The target was CatM, a transcriptional regulator of the helix-turn-helix type from Bacillota. The sequence used may represent only part of the protein.

Target sequence: MNLQDMQYFLAIIEEGSITAAAKRLHIAQPPLSRQMKQLEAQLGVQLFERGRRRIKVTEAGNLLRHRAEQILELTTNTIRELKEFDTGVRGTLSIGAVTSSWVTLLPDLIHTFRDRYPHVRFRLREGESRRITELLDKGIVDLGMVRVPVDTEVYESIELPKEPLIIAFRSGYSSLGDGDKPEVNLAELAGKPLMIHRKYKHMLTEHCHQAGFTPEILCESDDVLPLLAWATAAIGIAVVPRSAVSLVPSADLLTKVIVNPALETAAALIWVRNRFLSATARHFLSLFTSLQG

The binder was a helical miniprotein of 90 residues.

Starting sequence: GDEELEELEEDIKGIWLLLFDVMENFGETYSDEESYERMLKIEEKAAAIGEKYGKSLSPKVRKLLEEFQDDLKEDAPAFYEYLAQELANQ

Predicted starting complex, target first:
Amino acid sequence: MNLQDMQYFLAIIEEGSITAAAKRLHIAQPPLSRQMKQLEAQLGVQLFERGRRRIKVTEAGNLLRHRAEQILELTTNTIRELKEFDTGVRGTLSIGAVTSSWVTLLPDLIHTFRDRYPHVRFRLREGESRRITELLDKGIVDLGMVRVPVDTEVYESIELPKEPLIIAFRSGYSSLGDGDKPEVNLAELAGKPLMIHRKYKHMLTEHCHQAGFTPEILCESDDVLPLLAWATAAIGIAVVPRSAVSLVPSADLLTKVIVNPALETAAALIWVRNRFLSATARHFLSLFTSLQG
Amino acid sequence: GDEELEELEEDIKGIWLLLFDVMENFGETYSDEESYERMLKIEEKAAAIGEKYGKSLSPKVRKLLEEFQDDLKEDAPAFYEYLAQELANQ
């Protein structure tokens, strides 16, 4: 089975008939039909039902469809990586990142990278950690940015510096804003209506229990932007990573770093262990590693 | 009624099986001349289907027959033309 077999098979499925696929592929219908029969014989399974004008794909055909899509995408990415191999000063860096990293951590890293490699373009994908690792595994993205912990048997990782969680709330909303202190003790959050990203809830709750209270969680969110918007609207007190504050340009929003104890989070830059990386991805990692040093 | 519709469905299935068989075997199991002859028989059988069901009182039968004839008009000419060109190149 070769790549052309997979391309032709997918074209037939996409068009719904062998005649339409042949037209799209600019080949005669009989050679296409014969090539698919030969593919079925080689694999020992039927991929299509005969006796219908419109293609009906068998269960085995659906398995091949899913796998062929993955193989062809990997082939396309491999060719792109090889064309960029010797230089890496031009090309495309493909990054998958969890939502929080997208708008808080990646811009600074990419800005620094562009100062050295101003001709590199970027392809960006967003999702939760499972989605990002799936994209990495398929070779759709070169690098991933996820929150720790990371499966180190599968991925190489470089952690970014830890950052604290902070509270953010509207000026005048709470007595926590009284005075000019840049910090707040965790214990002072007792009885306060907190709004938190779902990812940090367990850590917050554990530390609050150790401090002798149960936090009041007014809102859980899968995104930090709604939390900051609701804090600006005086609905409650957002608990977010320090870096997230730059997402909301509001003079009315007060922020304080949580201390005693500090609550910390980290992102990690990850890639598949033992996978050949593009020259552009290697330049990014080299710069990133030098900044950690 | 329903028996006539099922009968037409089986006749149509037979046509598509024959067409796939020719398309998959031309130039290997079937010579170009044999493939052409098999295509002529497919056209004869399709015409016979048109005669057998063309005056049916069942709206479902007429609709299915019309769809089949339209589908065959799209698929068969390109293959038929291909075979004719192959024979002319001998």
């Amino acid at each position: 089975m070769n790549l052309q077999d997979m391309q032709y098979f997918l074209a037939i499925i996409e068009e719904g008939s062998i005649t339409a696929a042949a037209k799209r592929l600019h080949i005669a219908q009989p050679p296409l039909s014969r090539q698919m029969k030969q593919l079925e014989a080689q694999l020992g399974v039927q991929l299509f039902e005969r006796g219908r004008r419109r293609i009906k794909v068998t269960e085995a055909g659906n398995l091949l469809r899913h796998r062929a899509e993955q193989i062809l995408e990997l082939t396309t990415n491999t060719i792109r990586e090889l064309k960029e191999f010797d230089t890496g000063v031009r090309g495309t860096l493909s990054i998958g990142a969890v939502t929080s990293s997208w708008v808080t951590l990646l811009p600074d890293l990419i800005h620094t990278f562009r100062d050295r490699y101003p001709h590199v373009r970027f392809r960006l994908r967003e999702g939760e950690s499972r989605r990002i690792t799936e994209l990495l595994d398929k070779g759709i993205v070169d690098l991933g940015m996820v929150r720790v912990p990371v499966d180190t048997e599968v991925y190489e990782s470089i952690e970014l510096p830890k950052e604290p969680l902070i509270i953010a709330f509207r000026s005048g909303y709470s007595s926590l804003g009284d005075g000019d202190k840049p910090e707040v003790n965790l214990a002072e959050l007792a009885g306060k209506p907190l709004m938190i990203h779902r990812k940090y809830k367990h850590m917050l709750t554990e530390h609050c229990h150790q401090a002798g209270f149960t936090p009041e969680i007014l809102c859980e969110s899968d995104d930090v932007l709604p939390l900051l918007a609701w804090a600006t609207a005086a609905i409650g007190i957002a608990v977010v990573p320090r870096s997230a504050v730059s997402l909301v340009p509001s003079a009315d929003l007060l922020t304080k770093v949580i201390v005693n104890p500090a609550l910390e989070t980290a992102a990690a830059l990850i890639w598949v262990r033992n996978r050949f990386l593009s020259a552009t991805a290697r330049h990014f990692l080299s710069l990133f590693t030098s900044l950690q040093g | 009624g329903d028996e006539e519709l099922e009968e037409l469905e089986e006749d149509i299935k037979g046509i598509w099986l024959l067409l796939f068989d020719v398309m998959e075997n031309f130039g290997e199991t079937y010579s170009d001349e044999e493939s052409y002859e098999r295509m002529l028989k497919i056209e004869e059988k399709a015409a016979a289907i048109g005669e057998k069901y063309g005056k049916s009182l069942s709206p479902k039968v007429r609709k299915l027959l019309e769809e089949f004839q339209d589908d065959l008009k799209e698929d068969a000419p390109a293959f038929y033309e291909y075979l004719a060109q192959e024979l002319a190149n001998q």

The site on CatM combined a helical surface with a neighbouring loop. The helices presented I18, T19, Q29, the prolines P30 and P31, S33, and the basic residues R34 and K37. The loop carried R50, G51, R52 and R53, a strongly positive stretch. The starting binder met this site with its first and third helices and the loop following helix 1.

Every structure and outcome described here was predicted by computer, and none was measured. Each variant was built on the current lead, meaning the best design up to that point, and was compared with it.

## Variant 1: M23L

For this binder, M23L was predicted to hinder binding. M23, in the binder's first helix, had rested against target Q29, and with leucine the complex could not be modelled reliably. Leucine is similarly hydrophobic but branched and shorter, so the position may have depended on methionine's reach and flexibility. The starting design remained the current lead.

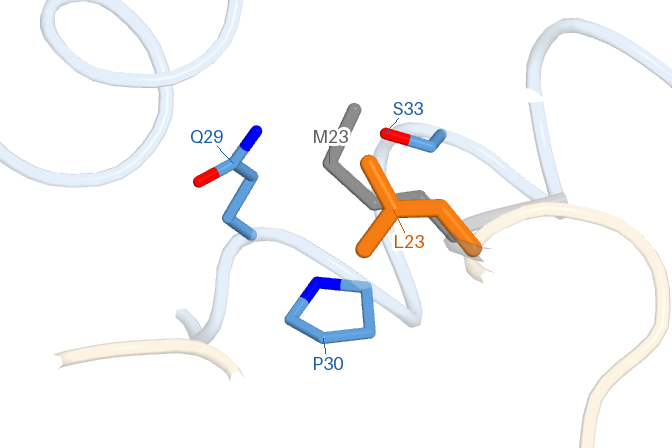
Binder replacement M23L, with the old side chain in gray, the new one in orange, and target Q29, P30 and S33 in blue. The close-ups each come from a single predicted structure, whose polar contacts are dashed; the description keeps to bonds found in a majority of the models.

## Variant 2: L17E and M23L

When it came to L17E with M23L, predicted binding got worse. Binder L17, also in helix 1, had packed against target R50 and G51. A glutamate might in principle pair with that arginine, but no dependable structure emerged to show whether it did. Since M23L had been unfavorable alone, the effect of L17E remained unclear. Neither replacement was kept.

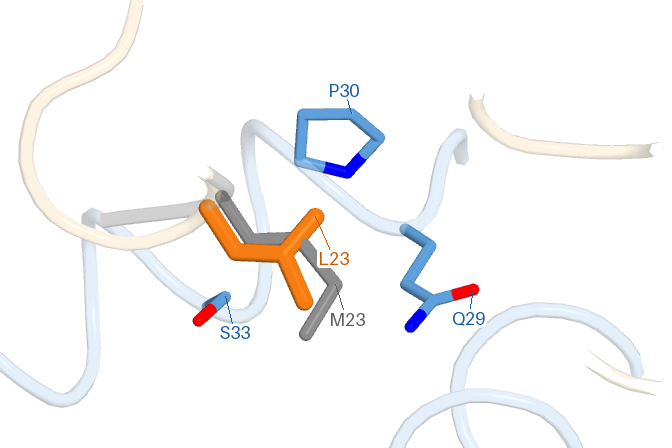
Binder replacement M23L beside target Q29, P30 and S33.

## Variant 3: D75N

The thing to know about D75N was that it greatly weakened the modelled interaction. D75, in binder helix 3, had lain against target T19 and R53, making a hydrogen bond to the threonine and a salt bridge to the arginine. Asparagine keeps nearly the same shape but has no charge, which suggested that the carboxylate itself mattered. The variant had no trustworthy placement on the target and was dropped.

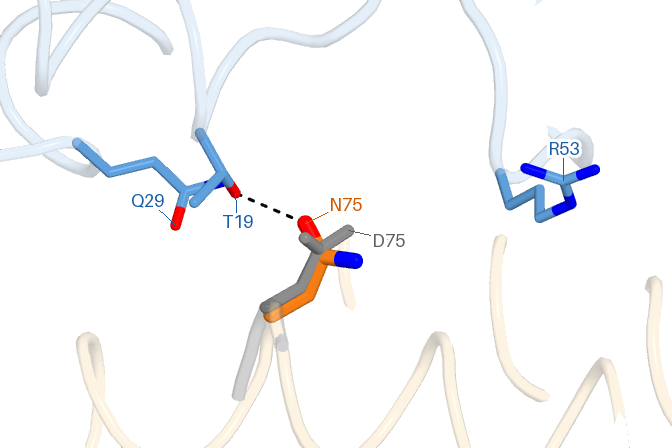
Binder replacement D75N with target T19, Q29 and R53.

## Variant 4: D75R

The D75R variant's predicted grip on the target was far looser than the current lead's. This replacement put a long, positive side chain where the binder's aspartate had paired with target R53 and bonded to T19. Charge repulsion and crowding were both plausible causes, although the complex was too uncertain to inspect. D75 stayed.

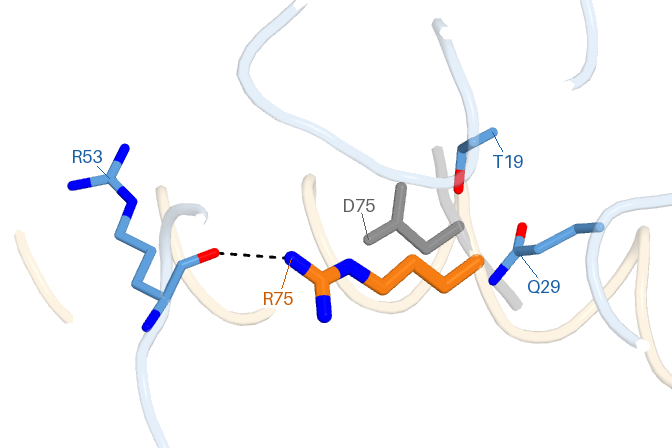
Binder replacement D75R near target T19, Q29 and R53.

## Variant 5: L17E and L19H

For this binder, L17E with L19H was roughly neutral for computed binding. E17 still packed against target R50, without forming a salt bridge, and gave up the leucine's contact with G51. Binder L19, in helix 1, had made no consistent contact, and H19 only grazed target Q29. Elsewhere, binder E24 gained packing against target R50. Small gains and losses may have cancelled, and the current lead was unchanged.

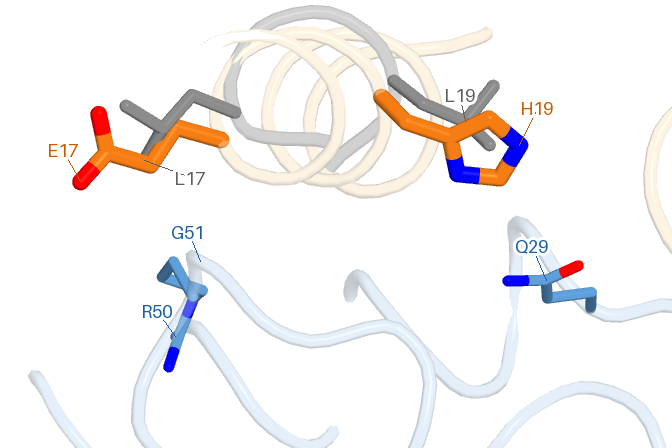
Binder replacements L17E and L19H with target Q29, R50 and G51.

## Variant 6: E74F

With E74F, predicted binding got much worse. E74, in binder helix 3, had formed a salt bridge with target R53, and the variant found no convincing binding arrangement. Phenylalanine is bulky and has no side-chain oxygen to offer an arginine, so a likely reading was that this position needed a polar partner for R53. The replacement was discarded.

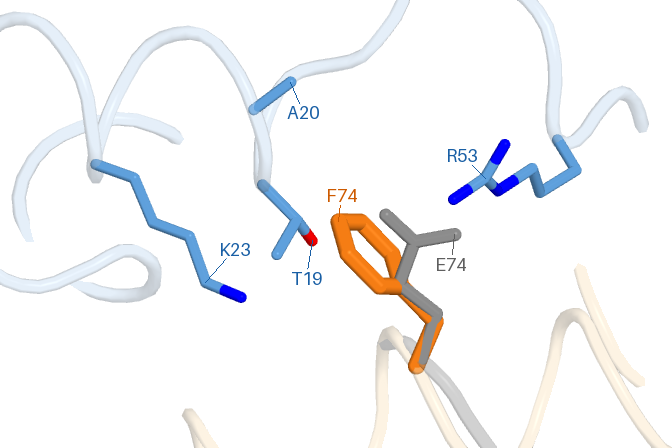
Binder replacement E74F among target T19, A20, K23 and R53.

## Variant 7: F20Y and M23L

Together, F20Y and M23L weakened the predicted interaction. In helix 1, binder F20 had packed against target I18 and R50, while M23 met Q29. Tyrosine adds a hydroxyl to the ring, but its contacts could not be read from so uncertain a model. M23L alone had already done harm, so the result said little about the tyrosine. The pair was not carried forward.

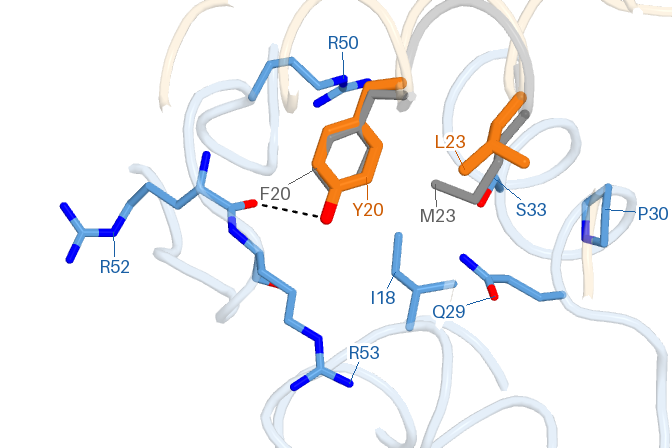
Binder replacements F20Y and M23L with target residues including I18, Q29, P30 and R50.

## Variant 8: E24L and Q85A

The grip of the variant carrying E24L and Q85A was computed to be far looser than before. E24, in binder helix 1, had lain against target S33 and K37 and formed a salt bridge with R50. Q85, in helix 3, had had no stable contact with the target. No reliable complex was obtained. Losing an acid between basic residues seemed the likelier cause, though neither replacement was tested alone, and both were dropped.

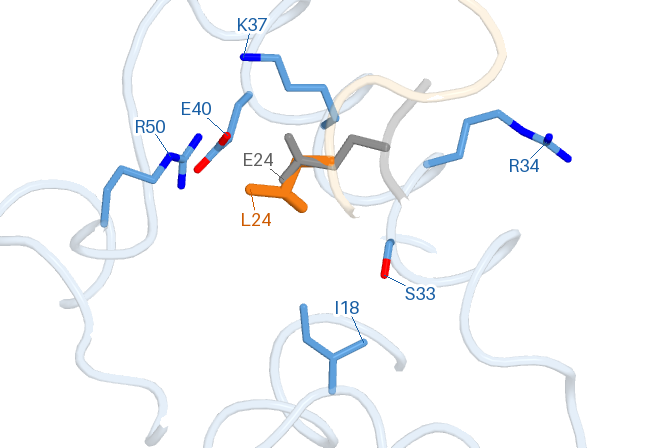
Binder replacement E24L with target residues including S33, K37 and R50.

## Variant 9: F26Y and F79Y

For this binder, F26Y with F79Y was expected to hinder binding. F26, in the binder's loop, had covered target P30, P31 and R34 and made a backbone hydrogen bond to R34. F79, in helix 3, had also leaned on P30. Aromatic rings pack well against prolines, and an added hydroxyl may have disturbed either fit, but the variant could not be placed with confidence. The current lead stood.

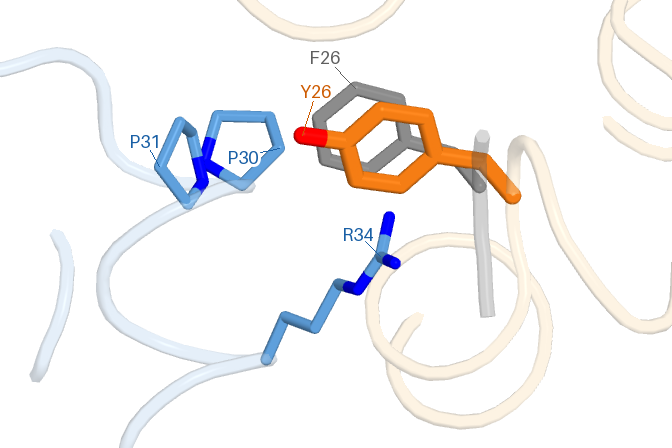
Binder replacement F26Y beside target P30, P31 and R34.

## Variant 10: E74Q and F79I

When it came to E74Q with F79I, predicted binding got much better. In binder helix 3, Q74 made a hydrogen bond to target R53 in place of the salt bridge, and I79 packed against Q29, whereas the phenylalanine had met P30. Helix 1 also gained contacts, as binder F20 reached target F48 and binder M23 reached P30.

The smaller residue at 79 may have let helix 1 settle closer, but the credit could not be divided between the replacements. Position 74 evidently could do without a negative charge here, with glutamine supplying a polar contact. Both replacements were carried forward in the new current lead.

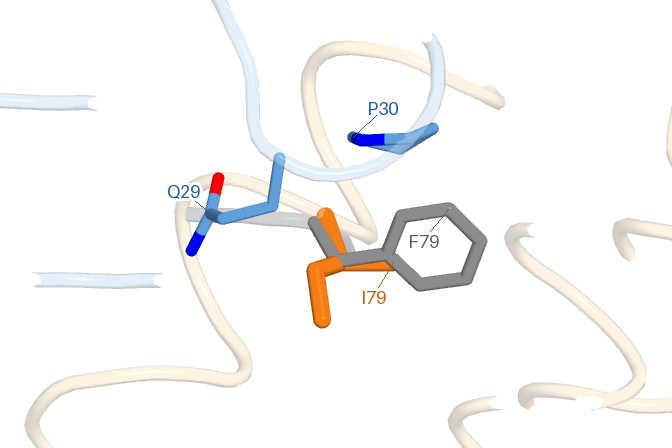
Binder replacement F79I with target Q29 and P30.

## Variant 11: M23F

The thing to know about M23F was that it sharply weakened the computed interaction. In the current lead, binder M23 fitted against target Q29, P30 and S33, whereas the phenylalanine variant gave no credible complex. A rigid ring may have been too large for that space. Taken with M23L, this suggested that a slender, flexible chain mattered more than hydrophobicity alone. M23 was retained.

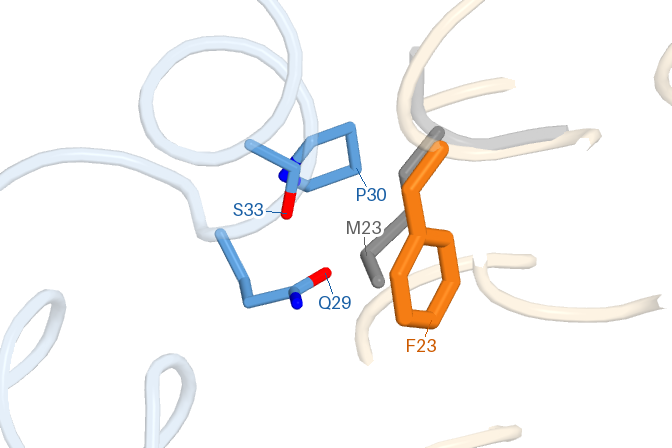
Binder replacement M23F near target Q29, P30 and S33.

## Variant 12: D75S

The D75S variant's modelled grip was much looser than before. Binder D75 had kept its bonds to target T19 and R53, and in the current lead it also made a backbone hydrogen bond to Q29. The serine variant's position on the target was unresolved. Serine can form hydrogen bonds but is short and neutral, so the result again pointed to a need for the carboxylate. The aspartate stayed.

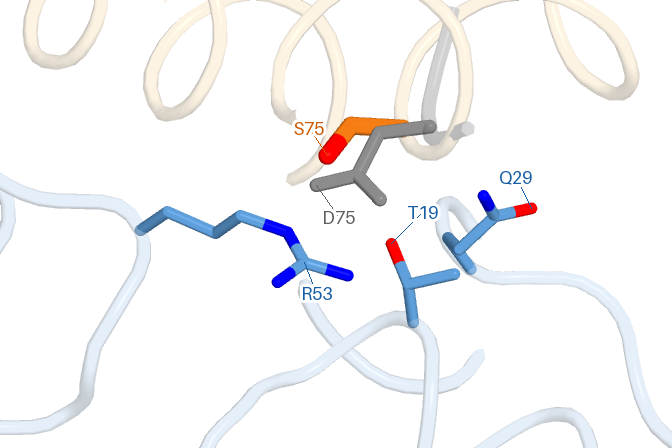
Binder replacement D75S, with the variant laid onto the earlier design's pose, beside target T19, Q29 and R53.

## Variant 13: I79L

For this binder, I79L was predicted to hinder binding severely. Binder I79 had packed against target Q29, but L79 made no lasting contact, and a hydrogen bond from binder N25 to target K37 also disappeared. These side chains are isomers, with isoleucine branching closer to the backbone, so the difference probably lay in shape. I79 was kept.

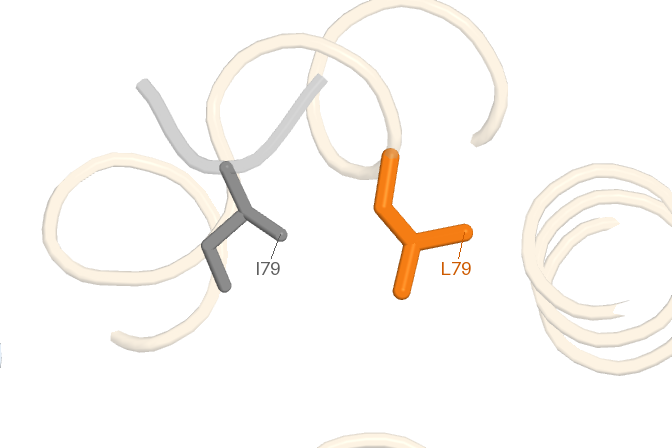
Binder replacement I79L, with the old binder laid onto the new pose and no target residue close enough to be drawn.

## Variant 14: F20Y

With F20Y on its own, predicted binding got better. Binder Y20 packed against target I18, F48 and R50, just as phenylalanine had, so the contacts did not explain the gain. The bond from binder N25 to target K37 was lost here too, which argued against that loss alone accounting for the I79L result. In hindsight, M23L may have masked a useful replacement in variant 7, although the background also differed. F20Y joined E74Q and F79I in the current lead.

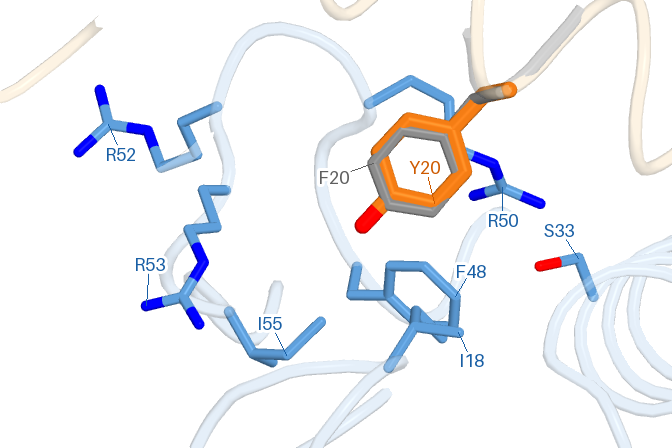
Binder replacement F20Y with target residues including I18, F48 and R50.

## Variant 15: E24Q and E28W

Together, E24Q and E28W greatly weakened the predicted interaction. Binder E24 had formed a salt bridge with target R50 while lying against S33 and K37, and E28, in the binder's loop, had packed and formed a salt bridge with R34. The new contacts could not be established. Removing both acids probably spoiled the charge match with this basic surface, though tryptophan's bulk might also have contributed. Neither replacement was adopted.

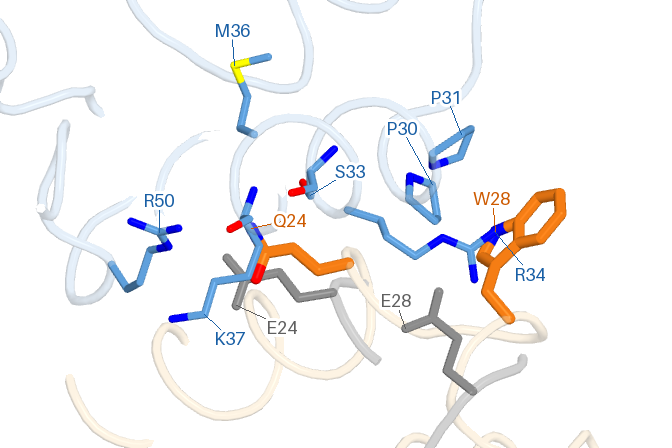
Binder replacements E28W and E24Q, with the variant laid onto the earlier design's pose, near target residues including S33, R34, K37 and R50.

## Variant 16: L17E and L19H

With L17E and L19H made in the current lead, the predicted grip was far looser than before. Binder L17 had rested on target R50 and G51, L19 had had no regular partner, and the variant yielded no well-defined complex. The same pair had been about neutral in the starting design, so its effect appeared to depend on the replacements acquired since. The contacts did not reveal why. The pair was set aside.

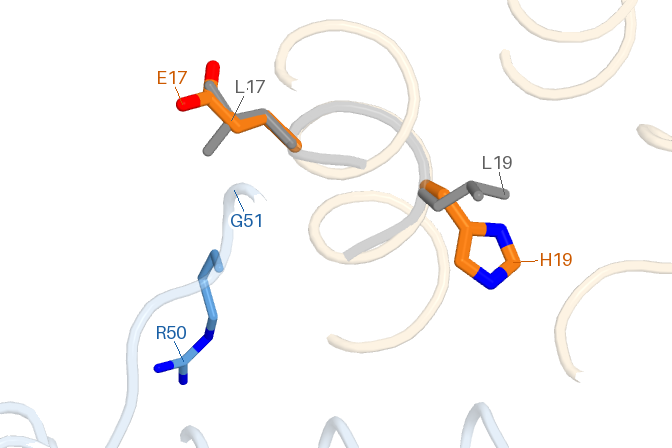
Binder replacements L17E and L19H, with the variant laid onto the earlier design's pose, alongside target R50 and G51.

## Variant 17: L17E and G27D

For this binder, L17E with G27D hindered computed binding. Where binder L17 had packed against target R50 and G51, E17 only brushed them. In the binder's loop, D27 made just the glancing contact with target R34 that glycine had. Neither acid formed a salt bridge despite having an arginine nearby. Lost leucine packing was a plausible cause, as was replacing a flexible loop glycine. The current lead was retained.

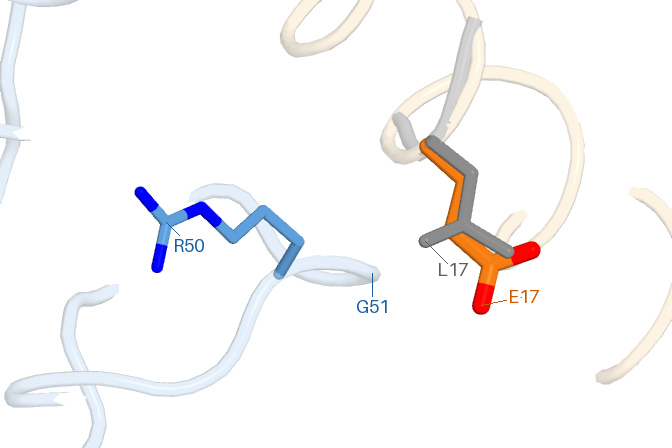
Binder replacement L17E beside target R50 and G51.

## The final design and what the target wanted

The best design overall was variant 14, which carried F20Y, E74Q and F79I. It was predicted to bind far better than the starting design, and its interface was modelled with confidence.

Final sequence: GDEELEELEEDIKGIWLLLYDVMENFGETYSDEESYERMLKIEEKAAAIGEKYGKSLSPKVRKLLEEFQDDLKQDAPAIYEYLAQELANQ

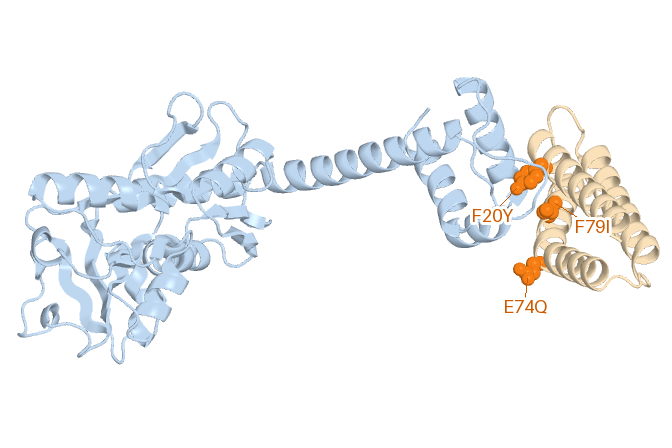
The whole final complex, with the target in pale blue, the binder in pale orange, and the side chains that differ from the start as orange spheres.

The predictions favored a binder that met CatM's arginines with well-placed acids. The clearest case was binder D75, facing target T19 and R53, where asparagine, serine and arginine all cost heavily. Binder E24 and E28 paired with target R50 and R34, though they were only changed in combinations. Around target R53, binder D71 added an untested salt bridge, and position 74 suited a polar residue such as glutamine.

For packing, the predictions favored particular shapes on the binder: flexible methionine at 23 against target Q29, P30 and S33, isoleucine at 79 against Q29, and tyrosine at 20 against I18, F48 and R50. Binder F26 and Y82 covered the target's prolines, while K13, W16 and L17 lay along its basic loop, although none of these was tested alone.

The predictions argued against removing the acids at binder positions 24, 28 and 75, putting phenylalanine at 23 or 74, or treating leucine as an equivalent at 23 or 79. They also gave no support for trading the packed leucine at 17 for an acid merely because an arginine lay nearby.